# Mutating a nanobody against an Acidobacteriaceae DUF3861 protein

Target, a DUF3861 domain-containing protein from Acidobacteriaceae: MYQYRITLEGLGALEGSTAVFETENHDDLFVVLGRMAGRLGLSEEETKSFGVGLKLFGEPILKHKDNALLQTMKPAFLEFMKTMKEQIIAQEKAAQEAEAAK

Starting nanobody (the binder, numbered sequentially along the chain): QVQLQESGGGLVQAGGSLRLSCAASGRTYSIAFIGWFRQAPGKEREFVATVSSRIDITVYADFVKGRFTLSRDNAKNMVYLQMNSLKPEDTAVYYCGADSVTKLFGPRDDYDYWGQGTQVTVSS

This is the structural model for those sequences.
């Protein structure tokens, strides 16, 4: 398990608001973000937000098998993860084919 | 499909510095990270540091403790490892590795492409 300290710092109208918490994840989130970057049609900032959010959201769903609410999401979450991986792979194949055609 | 070539190794006194370079060529679009690993005689290869080619993320092993710094030059497909305050324990063959995006959730050290390595020797 990797450990993280997450800091949420408000900007603009929320300046001065903060929340700090520690969390665990079985994935290296820095590696996940680097592997997602440029592959999902998201900006760099959107990739960071999406990737961190996805892993933080998924961890309790996978961990708490006896939590009825979280288990209602688990099938959809796993299918989404599968689809996302397939999209990344498909994008790599298209890029490799475009490069080979040069 | 990806070729990696390390350079910059050598012999240095303890406390000294070296700069390693890794040149990447070939189908580099698929590469998510280019990083450095090292292997001392009789030991397992261990992660040193890695940098994303597409997003501002650099990751260091705990033993680095600010002594090593990665940088990249995407225009030249180069990654540099600046090693300062070298210790005899840093003596090893240093390998450049490249990681592909197809292993979205794989471990940090599951890299697809490797260079031949460059020897770094730190004398006491």
């Amino acid at each position: 398990m990797y450990q993280y300290r997450i800091t949420l710092e408000g900007l603009g109208a929320l300046e001065g608001s903060t929340a700090v918490f520690e969390t665990e994840n079985h994935d290296d989130l820095f590696v996940v973000l680097g592997r997602m970057a440029g592959r999902l049609g998201l900006s760099e900032e959107e990739t960071k937000s999406f990737g961190v959010g996805l892993k933080l959201f998924g961890e309790p769903i996978l961990k708490h098998k006896d939590n009825a609410l979280l288990q209602t999401m688990k099938p959809a979450f796993l299918e989404f993860m599968k689809t996302m991986k397939e999209q990344i792979i498909a994008q790599e194949k298209a890029a490799q084919e475009a490069e080979a055609a040069k | 499909q990806v070729q990696l070539q390390e350079s910059g190794g050598g012999l240095v006194q303890a406390g000294g510095s070296l700069r390693l370079s890794c040149a990447a060529s070939g189908r580099t679009y698929s590469i998510a990270f280019i990083g450095w690993f090292r292997q001392a005689p009789g030991k397992e290869r261990e992660f040193v540091a890695t940098v994303s080619s597409r997003i501002d993320i650099t990751v260091y092993a705990d033993f680095v403790k600010g002594r090593f710094t990665l940088s990249r030059d995407n225009a030249k497909n180069m990654v540099y490892l600046q090693m300062n305050s070298l210790k005899p324990e840093d003596t090893a063959v240093y390998y450049c590795g490249a990681d592909s995006v197809t292993k979205l959730f794989g471990p940090r050290d599951d890299y697809d492409y490797w260079g031949q390595g460059t020897q770094v020797t730190v004398s006491s």

Every structure and mutational effect here is inferred from a prediction model, and none is measured.

## 1. F33N

With F33N, predicted binding improves. In CDR1, the binder's phenylalanine rests against target V31 and G34. Asparagine keeps the V31 contact and adds a hydrogen bond to its backbone, so a small polar group probably suits this spot better than a ring. Binder G106 also picks up backbone bonds with target D27 and D28. This becomes the running best.

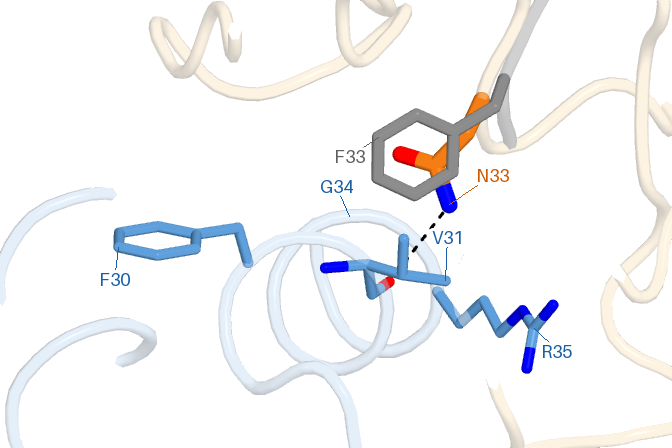
F33N beside target F30, V31, G34 and R35, with the old side chain gray, the new one orange and target residues blue. Each close-up shows one of several predicted models, with close polar atoms joined by dashes; the discussion ignores those that don't recur across predictions.

## 2. P107G

In this model, P107G appears to make a better binder, and it is kept. The CDR3 proline leans on target Y2, whereas glycine bonds through its backbone to target R35, as binder F105 now does too. Removing proline's rigid ring may let the loop settle more comfortably.

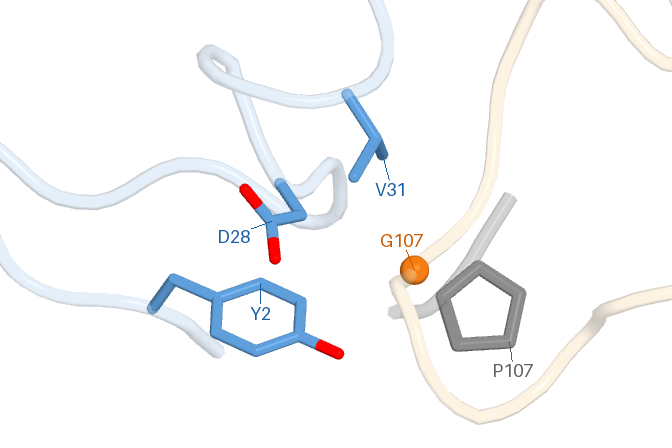
P107G near target Y2, D28 and V31.

## 3. D56Y

Our model suggests that D56Y severely hinders recognition of the target. The CDR2 aspartate only grazes target E44 and K48, yet with tyrosine the model cannot place the binder reliably. Those light contacts don't explain such a large loss.

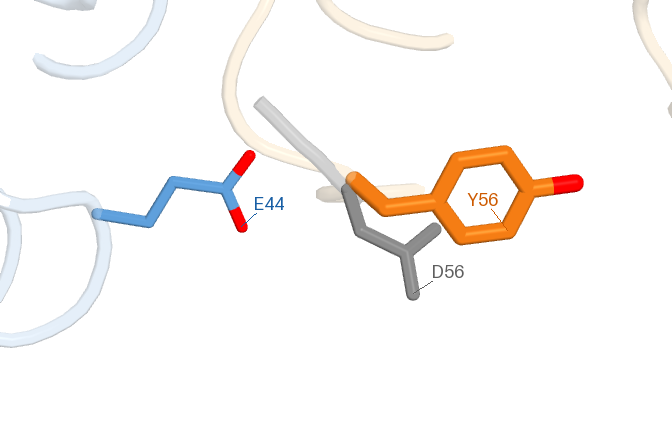
D56Y near target E44.

## 4. S100N/T102R

For S100N/T102R, computed binding improves, and both CDR3 mutations carry forward. Binder position 100 just brushes target R35 before and after. At 102, threonine hardly reaches target I89, while the longer arginine lies against it and forms a salt bridge with target E92. That is a plausible source of the gain, but neither mutation is tested alone.

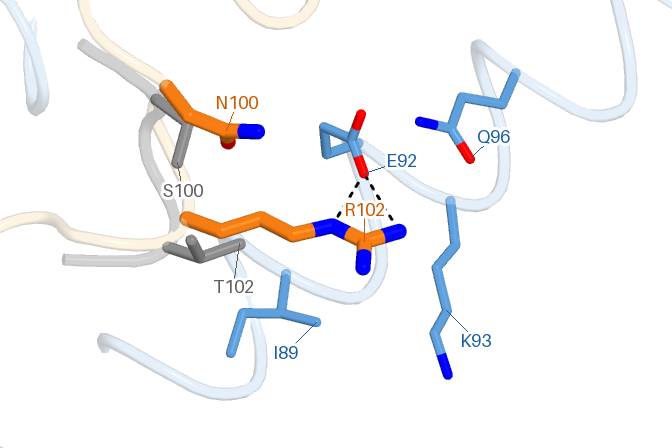
S100N/T102R with target I89, E92, K93 and Q96.

## 5. D99E/G107L/R108A/D109F

D99E/G107L/R108A/D109F leaves the binder far worse in this model, with no dependable binding pose. In the running best, CDR3 residues D99 and R108 form salt bridges with target R35 and D28 respectively, while G107 and D109 make only glancing contact. Lengthening one charged partner and removing the other could be costly, though the two bulky additions may contribute.

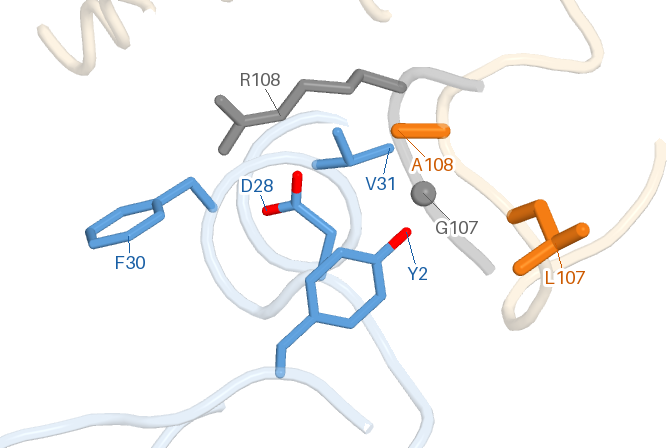
R108A and G107L with target Y2, D28, F30 and V31.

## 6. S53W

The model suggests that S53W hinders recognition. Neither serine nor tryptophan at this CDR2 position touches the target consistently. The backbone bond from neighboring binder D56 to target E44 disappears, so the large ring may disturb the loop indirectly.

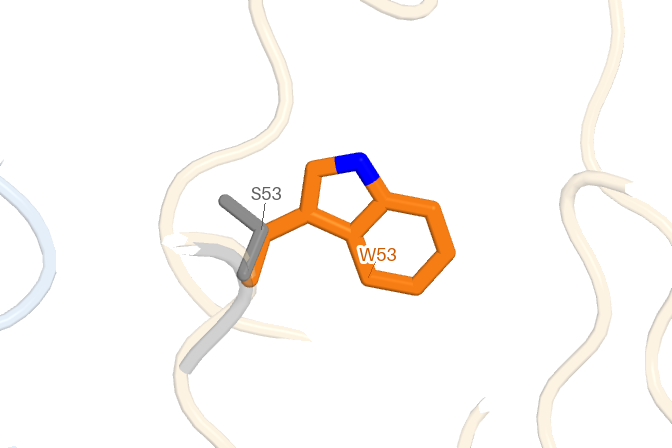
S53W, with no target residue close enough to draw.

## 7. A32G/S53W

With A32G/S53W, predicted binding suffers. The CDR1 alanine sits against target R35, while glycine only skims G34 and R35. W53 again finds no stable partner. Since S53W is unfavorable by itself, this says little about A32G.

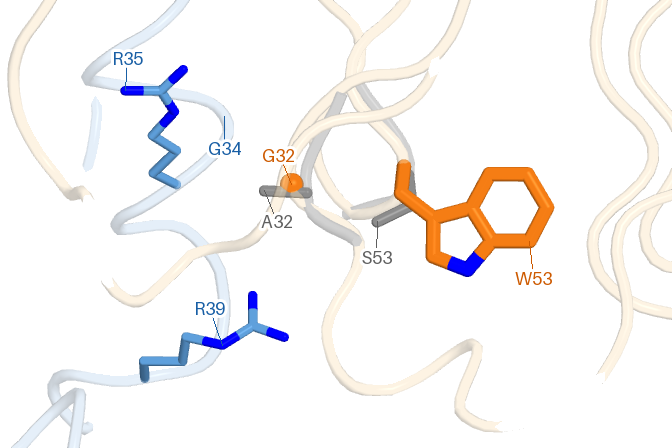
A32G/S53W with target G34, R35 and R39.

## 8. G107E

In this model, G107E appears to weaken binding, so the running best stands. Glycine lies loosely beside target Y2, D28, V31 and R35. Glutamate settles against Y2, but binder N33 and Y111 lose their packing on target V31. Placing a negative charge near target D28 may be the problem.

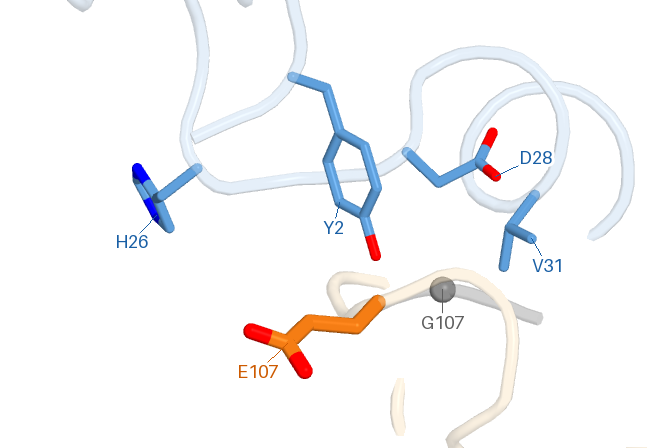
G107E with target Y2, H26, D28 and V31.

## 9. Y29H/A32G/S52A/Y111F

Our model suggests that Y29H/A32G/S52A/Y111F enhances recognition, making it the new running best. In CDR1, histidine keeps tyrosine's backbone bond to target R39 and adds one to Q96, and its packing shifts along the target helix from E92 and A95 to A95, Q96 and E99. Binder R27 gains a salt bridge with target E92, and binder I31 a backbone bond to R39.

G32 and F111 loosen contact with target R35 and V31 respectively, and A52 in CDR2 stays peripheral. A better-seated CDR1 could explain the gain, but no single mutation can take the credit.

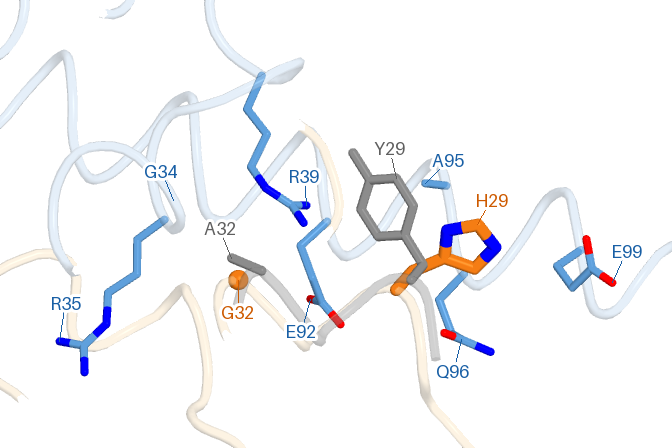
Y29H and A32G with target G34, R35, R39, E92, A95, Q96 and E99.

## 10. N33F

On reverting with N33F, computed binding suffers badly. The ring touches more of the target (F30, V31 and G34) but cannot make asparagine's hydrogen bond to the V31 backbone. Asparagine has now come out ahead in two backgrounds, which suggests that this bond is worth more than extra packing.

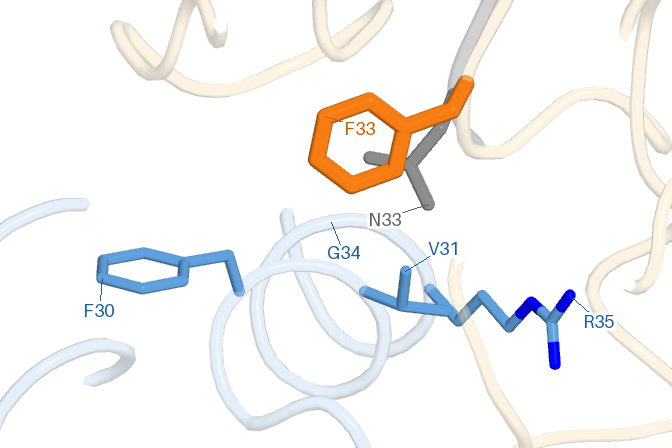
N33F with target F30, V31, G34 and R35.

## 11. V59S/G106D

V59S/G106D appears to make a worse binder in this model. In CDR2, serine gives up most of valine's hydrophobic contact with target F30. In CDR3, aspartate trades glycine's backbone bonds with target D27 and D28 for one to R35, perhaps because those two acids repel it. Either change could be responsible.

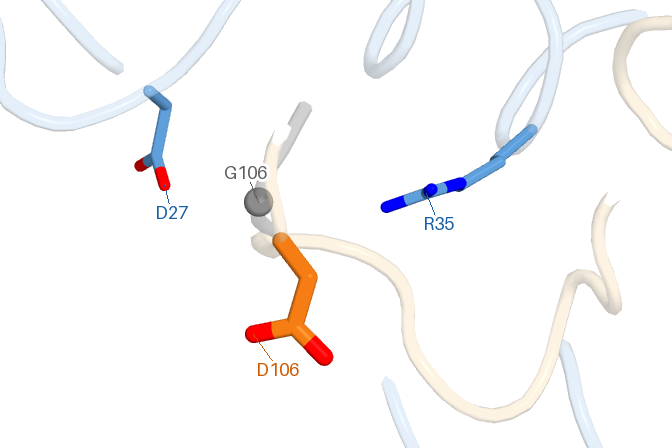
G106D with target D27 and R35.

## 12. T28V/R102I

The model suggests that T28V/R102I leaves recognition about the same, and the pair is not kept. In CDR1, valine loses threonine's faint contact with target Q96. Isoleucine gives up the salt bridge to target E92 but packs against both I89 and E92. Reaching this patch may matter more than carrying a positive charge.

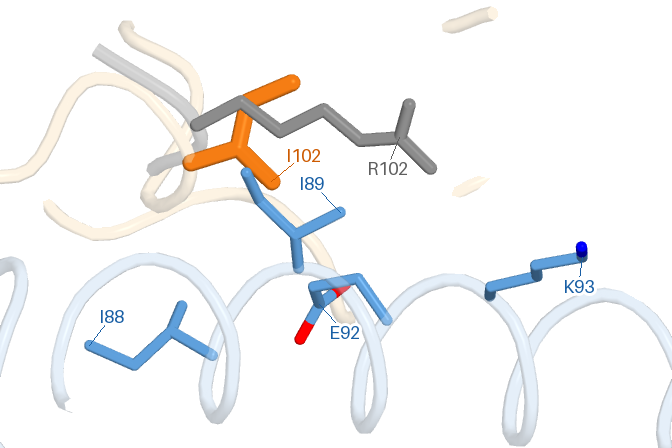
R102I with target I88, I89, E92 and K93.

## 13. V59F

For V59F, predicted binding suffers. Both side chains rest on target F30 and the other contacts hold, so they offer no explanation. The position may simply fit a compact hydrophobic residue best.

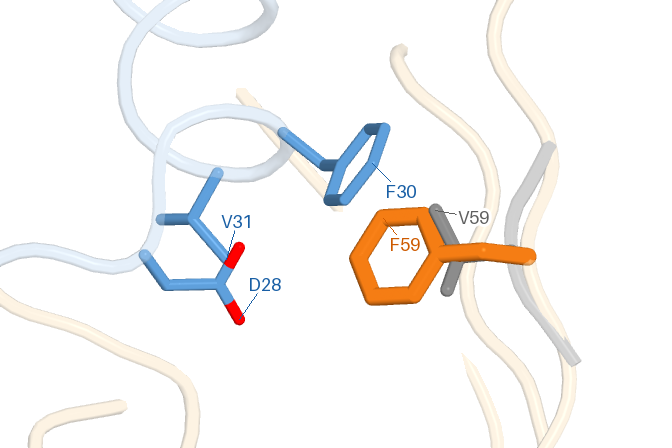
V59F with target D28, F30 and V31.

## 14. V101S/L104Q/R108Y/F111L

In this model, V101S/L104Q/R108Y/F111L makes the binder far worse. In CDR3, V101 packs against target R35, R39, I88 and E92, and L104 against M36, K85 and I88. Their polar replacements hardly touch this surface. Y108 moves onto target V31 and R35, giving up the D28 salt bridge, and L111 loses an already weak contact. Lost hydrophobic packing is a likely cause, though the four effects cannot be separated.

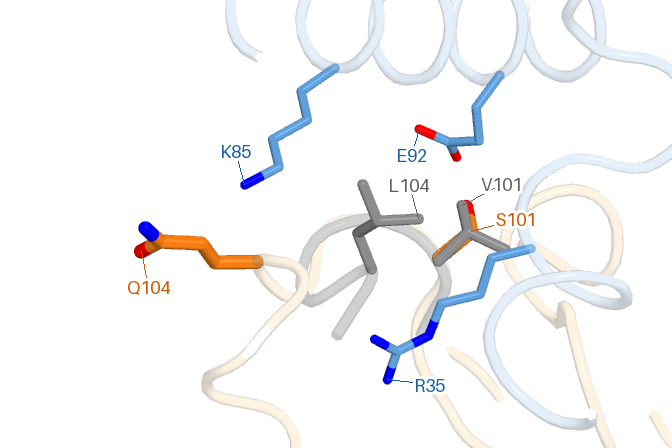
V101S and L104Q with target R35, K85 and E92, the old binder overlaid on the new pose.

## 15. R102Y/F105Y/G107R/R108S

Our model suggests that R102Y/F105Y/G107R/R108S greatly hinders recognition. Binder F105 nestles among target D27, V32, K55 and M81, but tyrosine retains only the backbone bond to R35, perhaps because its hydroxyl fits poorly there. Y102 and S108 exchange their salt bridges for hydrogen bonds to target Q96 and Y2 respectively, while R107 makes only light contact. The lost packing at 105 is a suspect, but is not isolated.

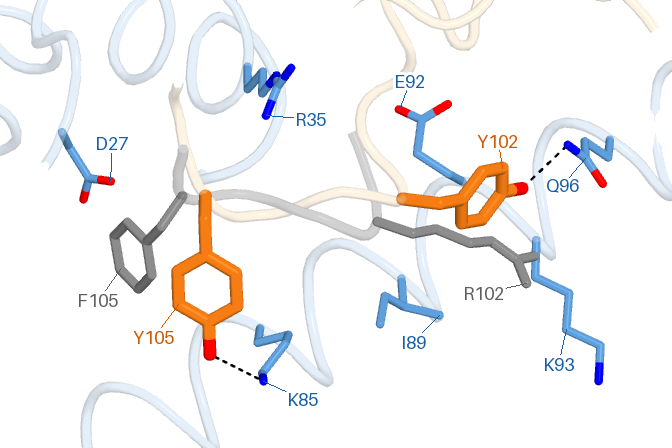
F105Y and R102Y with target D27, R35, K85, I89, E92, K93 and Q96.

## 16. L104E/G106Y

With L104E/G106Y, computed binding suffers. Glutamate bonds through its backbone to target R35 but loses leucine's packing on M36, K85 and I88. Tyrosine reaches target M81, M84 and K85 at the cost of glycine's bonds with D27 and D28. The new contacts apparently fail to repay the old ones.

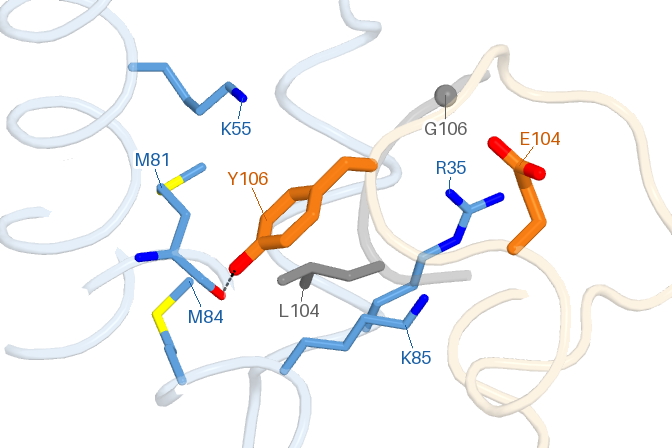
L104E/G106Y with target R35, K55, M81, M84 and K85, the old binder overlaid on the new pose.

## 17. G107R

In this model, G107R appears to leave the binder no better or worse, and it is not kept. Where glycine makes only light contact, arginine packs against target Y2 and H26 and hydrogen-bonds to H26. Meanwhile, binder D110 loses its salt bridge with target R35, so gains and losses may cancel. Position 107 evidently has room for a long side chain, which supports charge as the trouble with G107E.

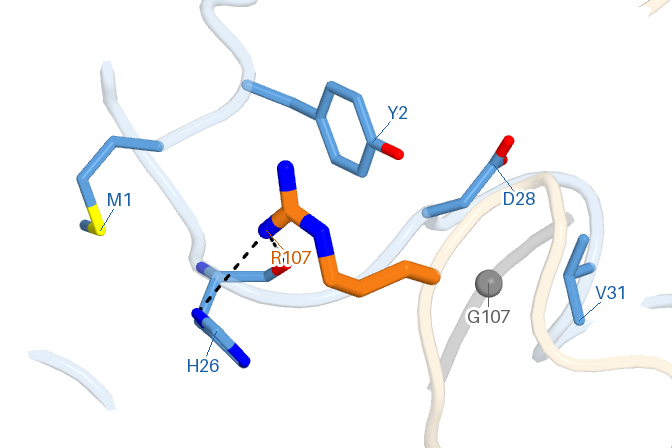
G107R with target M1, Y2, H26, D28 and V31.

## The best design and what the target wants

The best design is variant 9, carrying Y29H/A32G/F33N/S52A/S100N/T102R/P107G/Y111F. It has a confidently modelled interface and is predicted to bind far better than the starting nanobody.

Final sequence: QVQLQESGGGLVQAGGSLRLSCAASGRTHSIGNIGWFRQAPGKEREFVATVASRIDITVYADFVKGRFTLSRDNAKNMVYLQMNSLKPEDTAVYYCGADNVRKLFGGRDDFDYWGQGTQVTVSS

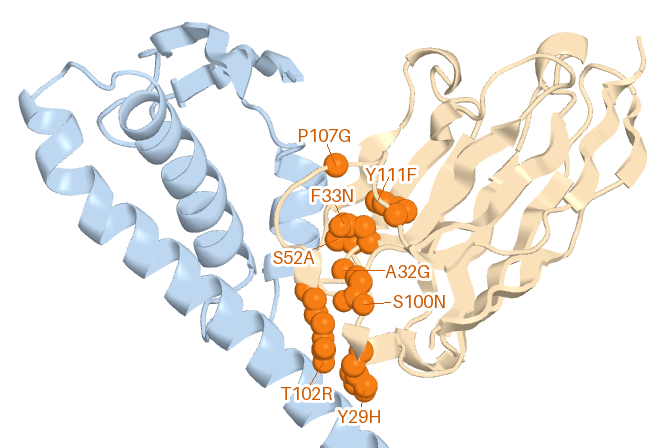
The final complex, with the target pale blue, the binder pale orange and mutated side chains as orange spheres.

In CDR1, the predictions favor asparagine over phenylalanine at binder position 33, where it can bond to the backbone of target V31. Binder R27, H29 and S30 engage the target helix from E92 to E99, though their individual contributions are untested. In CDR2, they favor a compact hydrophobic residue at 59 against target F30, alongside the packing of binder I55 and I57.

In CDR3, they favor hydrophobic V101 and L104 around target I88, F105 against target V32 and M81, and glycine at 106 for backbone bonds with target D27 and D28. Charges are paired, with binder D99 and D110 facing target R35 and binder R108 facing D28. Most of this CDR3 evidence comes from combined mutations. There is more latitude at 102 (arginine or isoleucine) and 107 (glycine or arginine).

The predictions argue against bulky aromatics at binder positions 33, 53, 56 and 59, against proline or glutamate at 107, and, less certainly, against making the hydrophobic CDR3 residues polar.